User: The target is a GST C-terminal domain-containing protein from Mesangiospermae: MNCYSEDRGSKIFSSFIKFLKSKDPNDGSEQALVDELSSLDQHLKDNGPFINGEAISAADLSLAPKLFHLETCLSHFKGWNVPENLTHVHAYMKLLFEQESFKKTKAEKQYVIAGWEPKVNA
The starting nanobody is: QWQLVESGGGLVQAGGSLRLSCTASGFNFSIHSMGWYRQTAGNEREWVAFIFFNGITFYADSVKGRFTISRDNAKNTVYLQMNSLKPEDTAVYYCATDDYDNGGEESWGQGTPVTVSS

Expert: All structures and outcomes here come from comparing computer predictions of the interface, not from measurements.

User: What do the nanobody swaps F52→R and I56→K do?

Expert: F52 rests against target A64, P65 and F102, and I56 against target S101. Predicted affinity falls sharply, with no reliable placement of the nanobody. Burying a charge in that nonpolar patch may be costly, but neither swap is isolated.

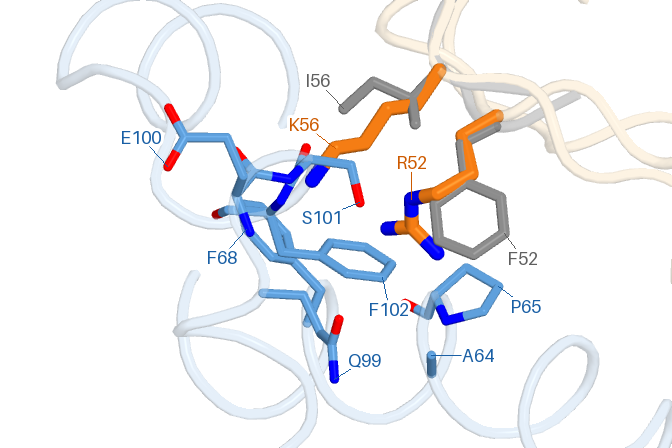
F52→R and I56→K are overlaid on the earlier pose near target P65 and F102, with old side chains gray, new ones orange and target residues blue. The close-ups each come from a single predicted structure, whose polar contacts are dashed; the text counts only contacts that most of the models share.

User: What about N28→T with Y100→F?

Expert: N28 grazes target G115, while Y100 touches target F13 and W116 and hydrogen-bonds to H69. Predicted affinity is essentially unchanged, so the starting design remains the current lead. T28 makes no lasting contact and F100 keeps the same neighbors, suggesting the hydroxyl is dispensable.

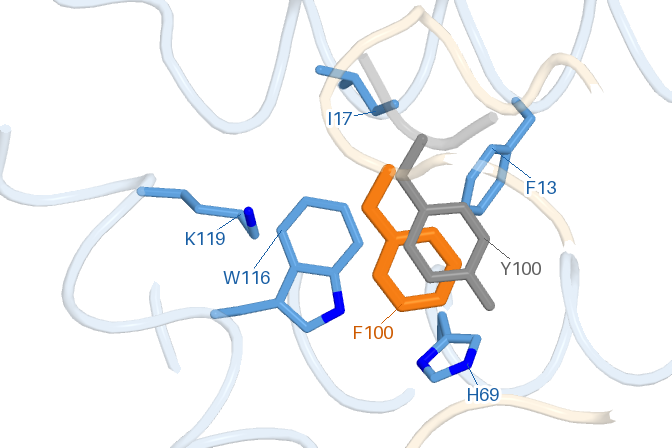
Y100→F is shown with target F13, H69 and W116.

User: And F53→Y?

Expert: F53 nestles against target F68, H69 and V112. The swap is predicted to weaken binding. The pose becomes uncertain, perhaps because this largely nonpolar site accommodates a hydroxyl poorly.

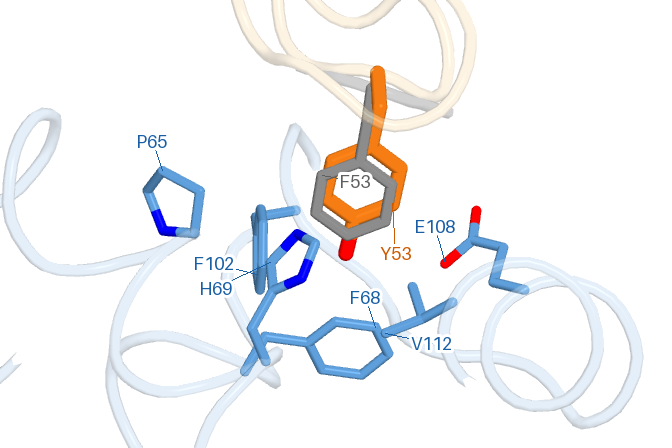
F53→Y appears beside target F68, H69 and V112.

User: How about D101→Q with E106→Y?

Expert: D101 forms a salt bridge with target K119, and E106 lies against the like-charged target E6. This variant scores far below the current lead and has no dependable pose. Losing the bridge may outweigh any relief from repulsion, though the tyrosine could also be responsible.

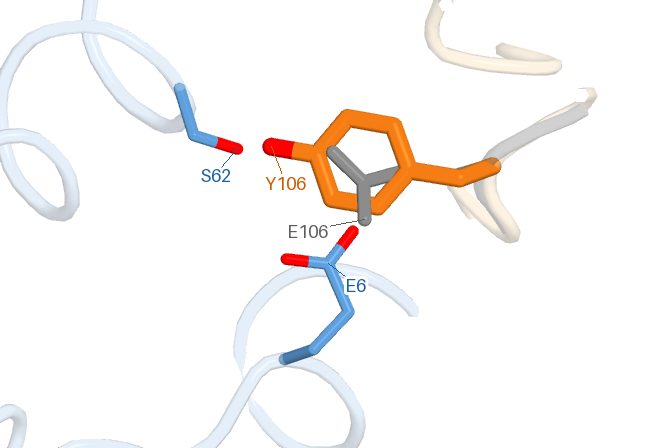
E106→Y is overlaid on the earlier pose near target E6 and S62.

User: What does I56→L do?

Expert: The nanobody's I56, in CDR2, touches target S101. Predicted affinity holds about level. Leucine also reaches target F102, apparently adding little.

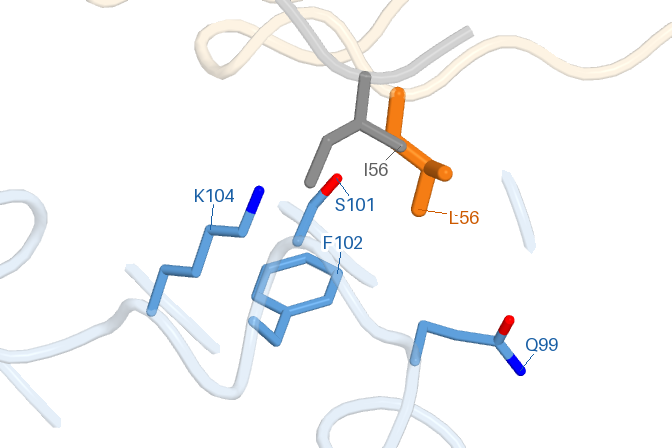
I56→L is shown with target S101 and F102.

User: And S30→Y with G103→S?

Expert: S30 hydrogen-bonds to target Y111, and G103 skims target S10, F13 and S14. The variant scores about even with the current lead. Y30 leans on target Y111 and G115, possibly offsetting the lost bond, while S103 stays peripheral.

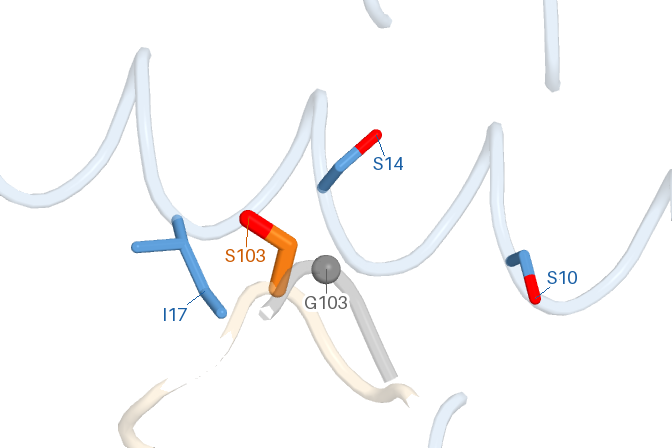
G103→S appears near target S10, S14 and I17.

User: What happens with Y100→W?

Expert: Y100, in CDR3, sits among target F13, H69 and W116. Predicted affinity decreases. No trustworthy pose emerges; since phenylalanine is tolerated, the double ring is probably too large.

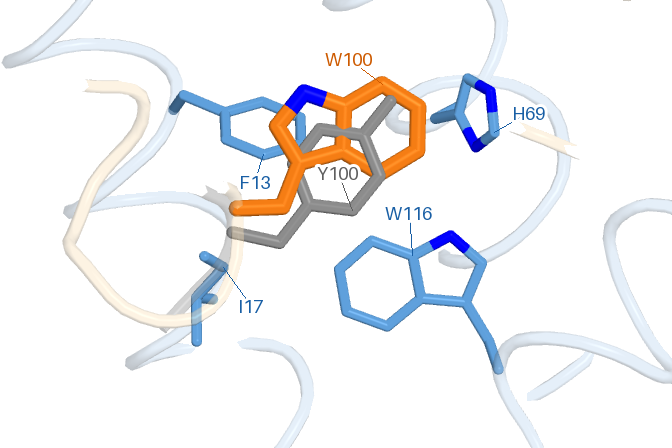
Y100→W is shown with target F13, H69 and W116.

User: How about I31→W with G104→I?

Expert: I31 touches target G115 and W116, and its backbone bonds to target H69. The G104 backbone bonds to target K66. The pair is expected to reduce affinity greatly. The placement is unresolved, and added bulk could disrupt either hydrogen bond.

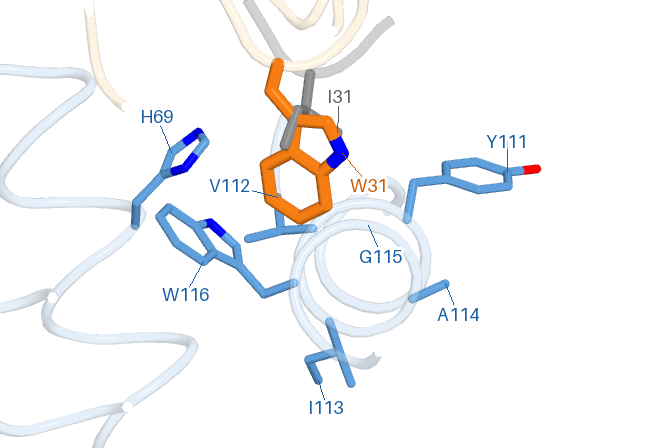
I31→W appears with target H69, G115 and W116.

User: And N28→H with D98→W?

Expert: N28 brushes target G115, and D98 forms a salt bridge with target K66. Predicted affinity hardly moves. H28 settles against target G115, while W98 lies along target K66 and hydrogen-bonds to S62. These gains may balance losing the bridge and Y100's bond to target H69.

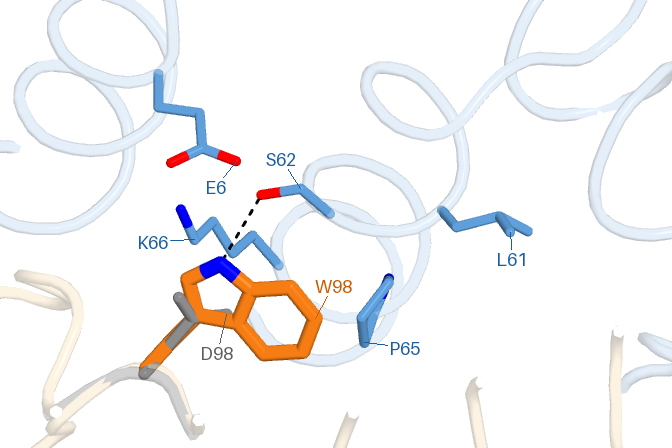
D98→W is shown with target S62 and K66.

User: What about F52→D with G103→H?

Expert: F52 covers target A64, P65 and F102, whereas G103 only skims the surface. Predicted affinity drops steeply, leaving no credible pose. A carboxylate probably suits that hydrophobic patch poorly, although the histidine may contribute.

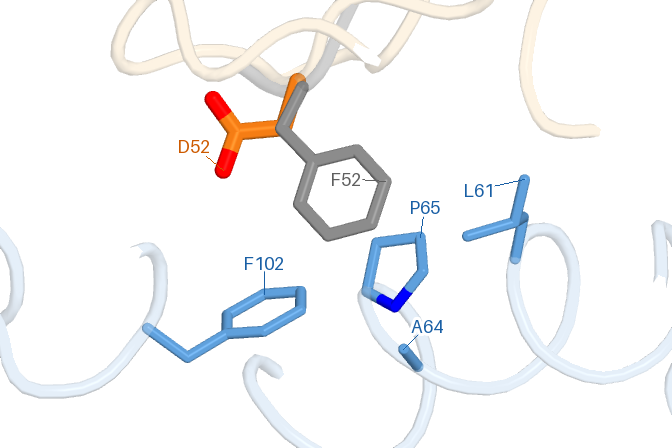
F52→D is overlaid on the earlier pose near target A64, P65 and F102.

User: And F50→V with F58→T?

Expert: Both CDR2 rings touch target L61, and F50 also meets target P65. The swaps are predicted to weaken binding severely. The pose is uncertain; smaller side chains plausibly leave this nonpolar surface poorly covered.

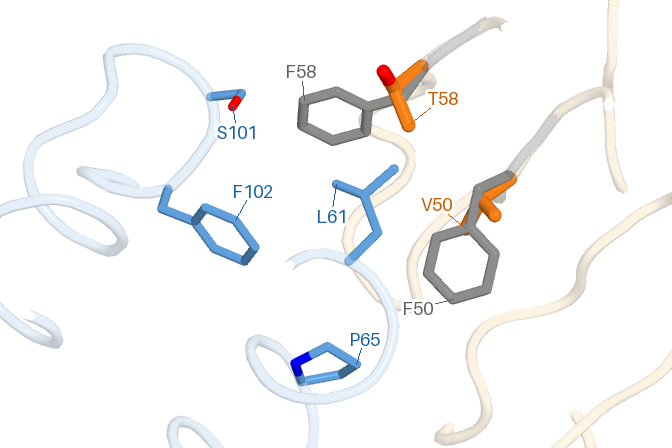
F50→V and F58→T are overlaid on the earlier pose near target L61 and P65.

User: What do S30→R and D98→Y do?

Expert: S30 hydrogen-bonds to target Y111, and D98 pairs with target K66. Predicted affinity rises, making this variant the current lead. In a shifted pose, R30 forms a salt bridge with target E108 while touching Y111, and Y98 rests against target S62 and K66. The new charge pair may help, though either swap could account for the gain.

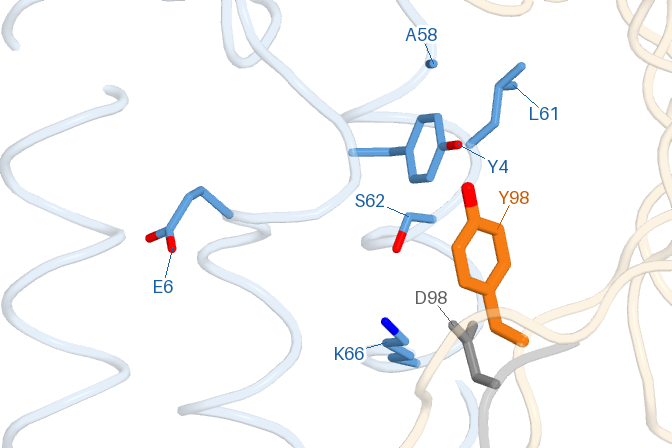
D98→Y appears beside target S62 and K66.

User: How about S33→W with G103→F?

Expert: S33 sits against target P65, and G103 now grazes target F13 and I17. The variant scores far below the current lead. It lacks a reliable pose, suggesting that at least one site has no room for a large ring.

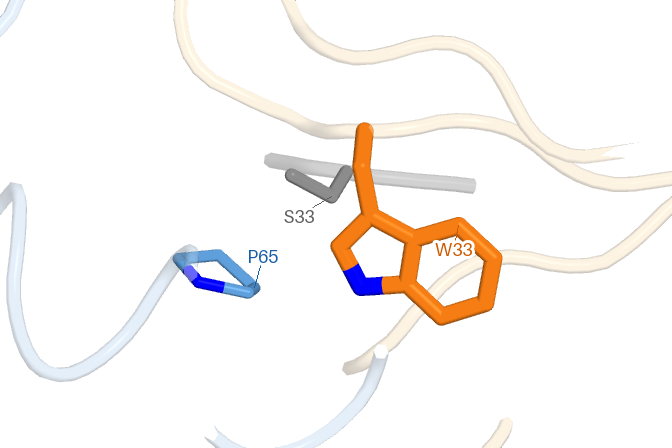
S33→W is shown with target P65.

User: And R30→S alone?

Expert: R30, in CDR1, pairs with target E108 and touches Y111. Restoring serine is expected to reduce affinity. S30 merely brushes target Y111, which supports a contribution from arginine's reach and charge.

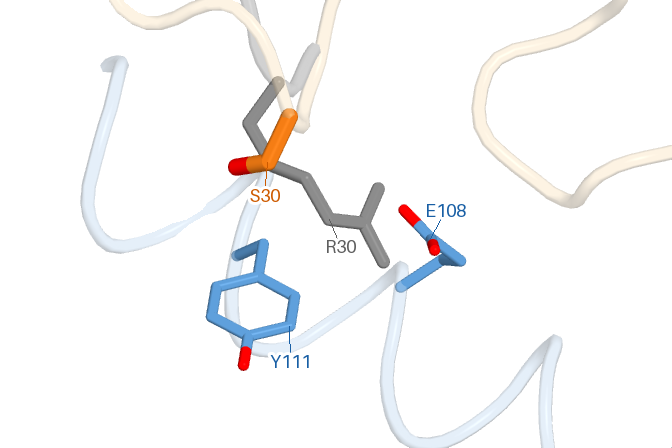
R30→S appears with target E108 and Y111.

User: What about G104→L with E106→L?

Expert: G104 bonds through its backbone to target K66, while E106 now has no stable partner. Predicted affinity decreases greatly. L104 touches target F13 and K66 but loses the hydrogen bond, a possible cause, and L106 stays unengaged.

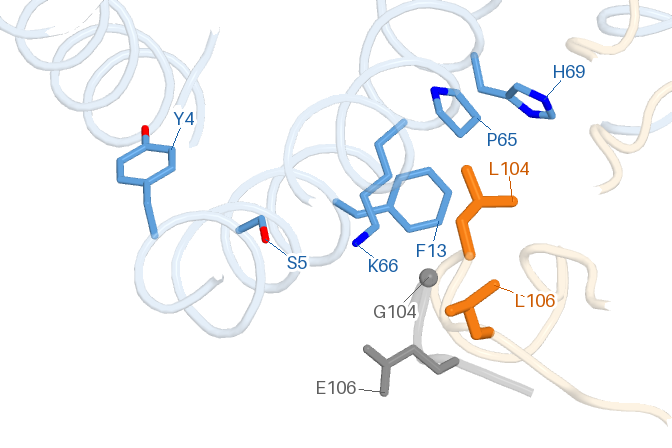
G104→L and E106→L are shown with target F13 and K66.

User: And G104→L by itself?

Expert: Again, G104 supplies the backbone bond to target K66. This swap alone is predicted to weaken binding drastically, with no convincing pose. Glycine's small size or flexibility probably lets CDR3 approach the lysine.

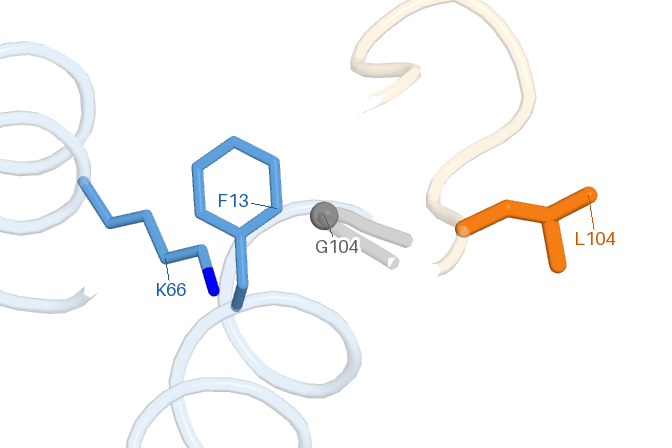
G104→L is overlaid on the earlier pose near target F13 and K66.

User: What does I56→K do alone?

Expert: The nanobody's I56 now touches target F97 and Q99. The swap is expected to enhance affinity and joins the current lead. K56 hydrogen-bonds to the backbone of target L95 and L96, likely because its long chain delivers an amine to their carbonyls. This points to F52→R as the problem in the first variant, although the background differs.

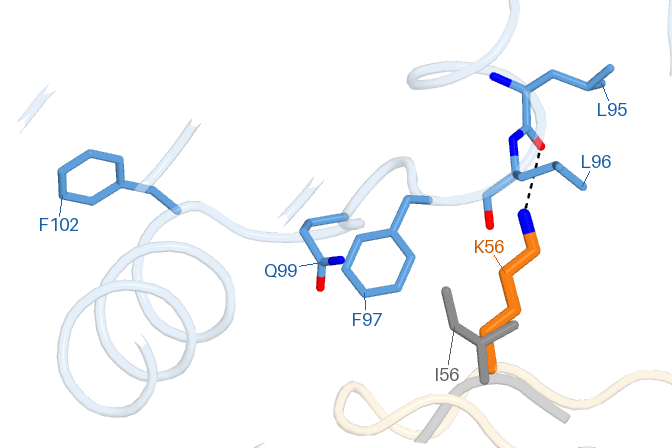
I56→K appears with target L95, L96 and F97.

User: And H32→N with Y98→D?

Expert: H32 has no persistent target contact, and Y98 touches target S62. Predicted affinity increases, so both swaps are kept. D98 hydrogen-bonds to target S62 and regains the salt bridge with K66, a plausible explanation. N32 makes no lasting contact, but an indirect effect on CDR1 remains possible.

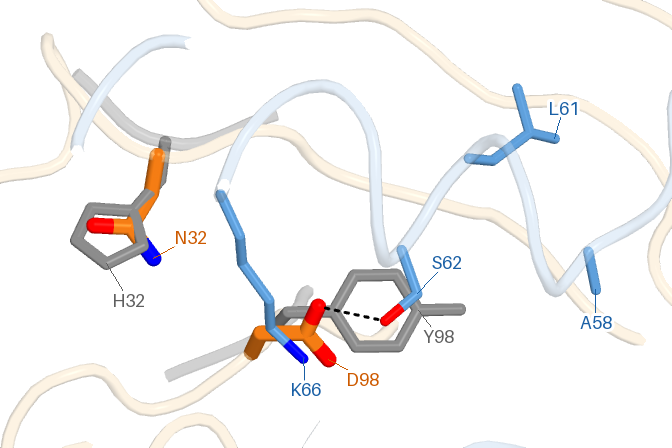
Y98→D and H32→N are shown with target S62 and K66.

User: Which design comes out best overall?

Expert: The current lead, carrying S30→R, H32→N and I56→K, scores far above the start, though its interface is predicted with only moderate confidence. Its sequence is: QWQLVESGGGLVQAGGSLRLSCTASGFNFRINSMGWYRQTAGNEREWVAFIFFNGKTFYADSVKGRFTISRDNAKNTVYLQMNSLKPEDTAVYYCATDDYDNGGEESWGQGTPVTVSS

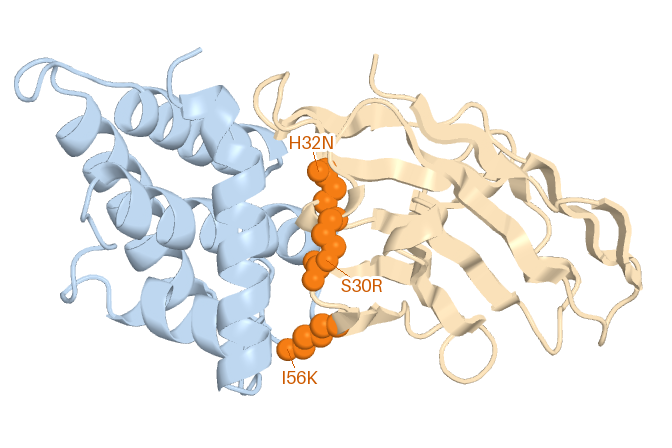
The whole complex shows the target in pale blue and the nanobody in pale orange, with changed side chains as orange spheres.

User: What does this target want from a binder?

Expert: The predictions favor an aromatic core, with nanobody F50, F52, F53 and F58 covering the surface around target L61, P65 and F68. Position 100 suits a single ring, tyrosine or phenylalanine, against target F13, H69 and W116.

Around that core, they favor matched polar groups: R30 for target E108, K56 for the backbone of target L95 and L96, and D101 for target K119. D98 suits target S62 and K66, though aromatic residues appear tolerated in its place. Position 104 is best left as glycine.

They disfavor tyrosine at 53, tryptophan at 100 and leucine at 104. Less certainly, since the evidence comes from paired swaps, they also argue against charge at 52, smaller residues at 50 and 58, and large rings at 31, 33 or 103.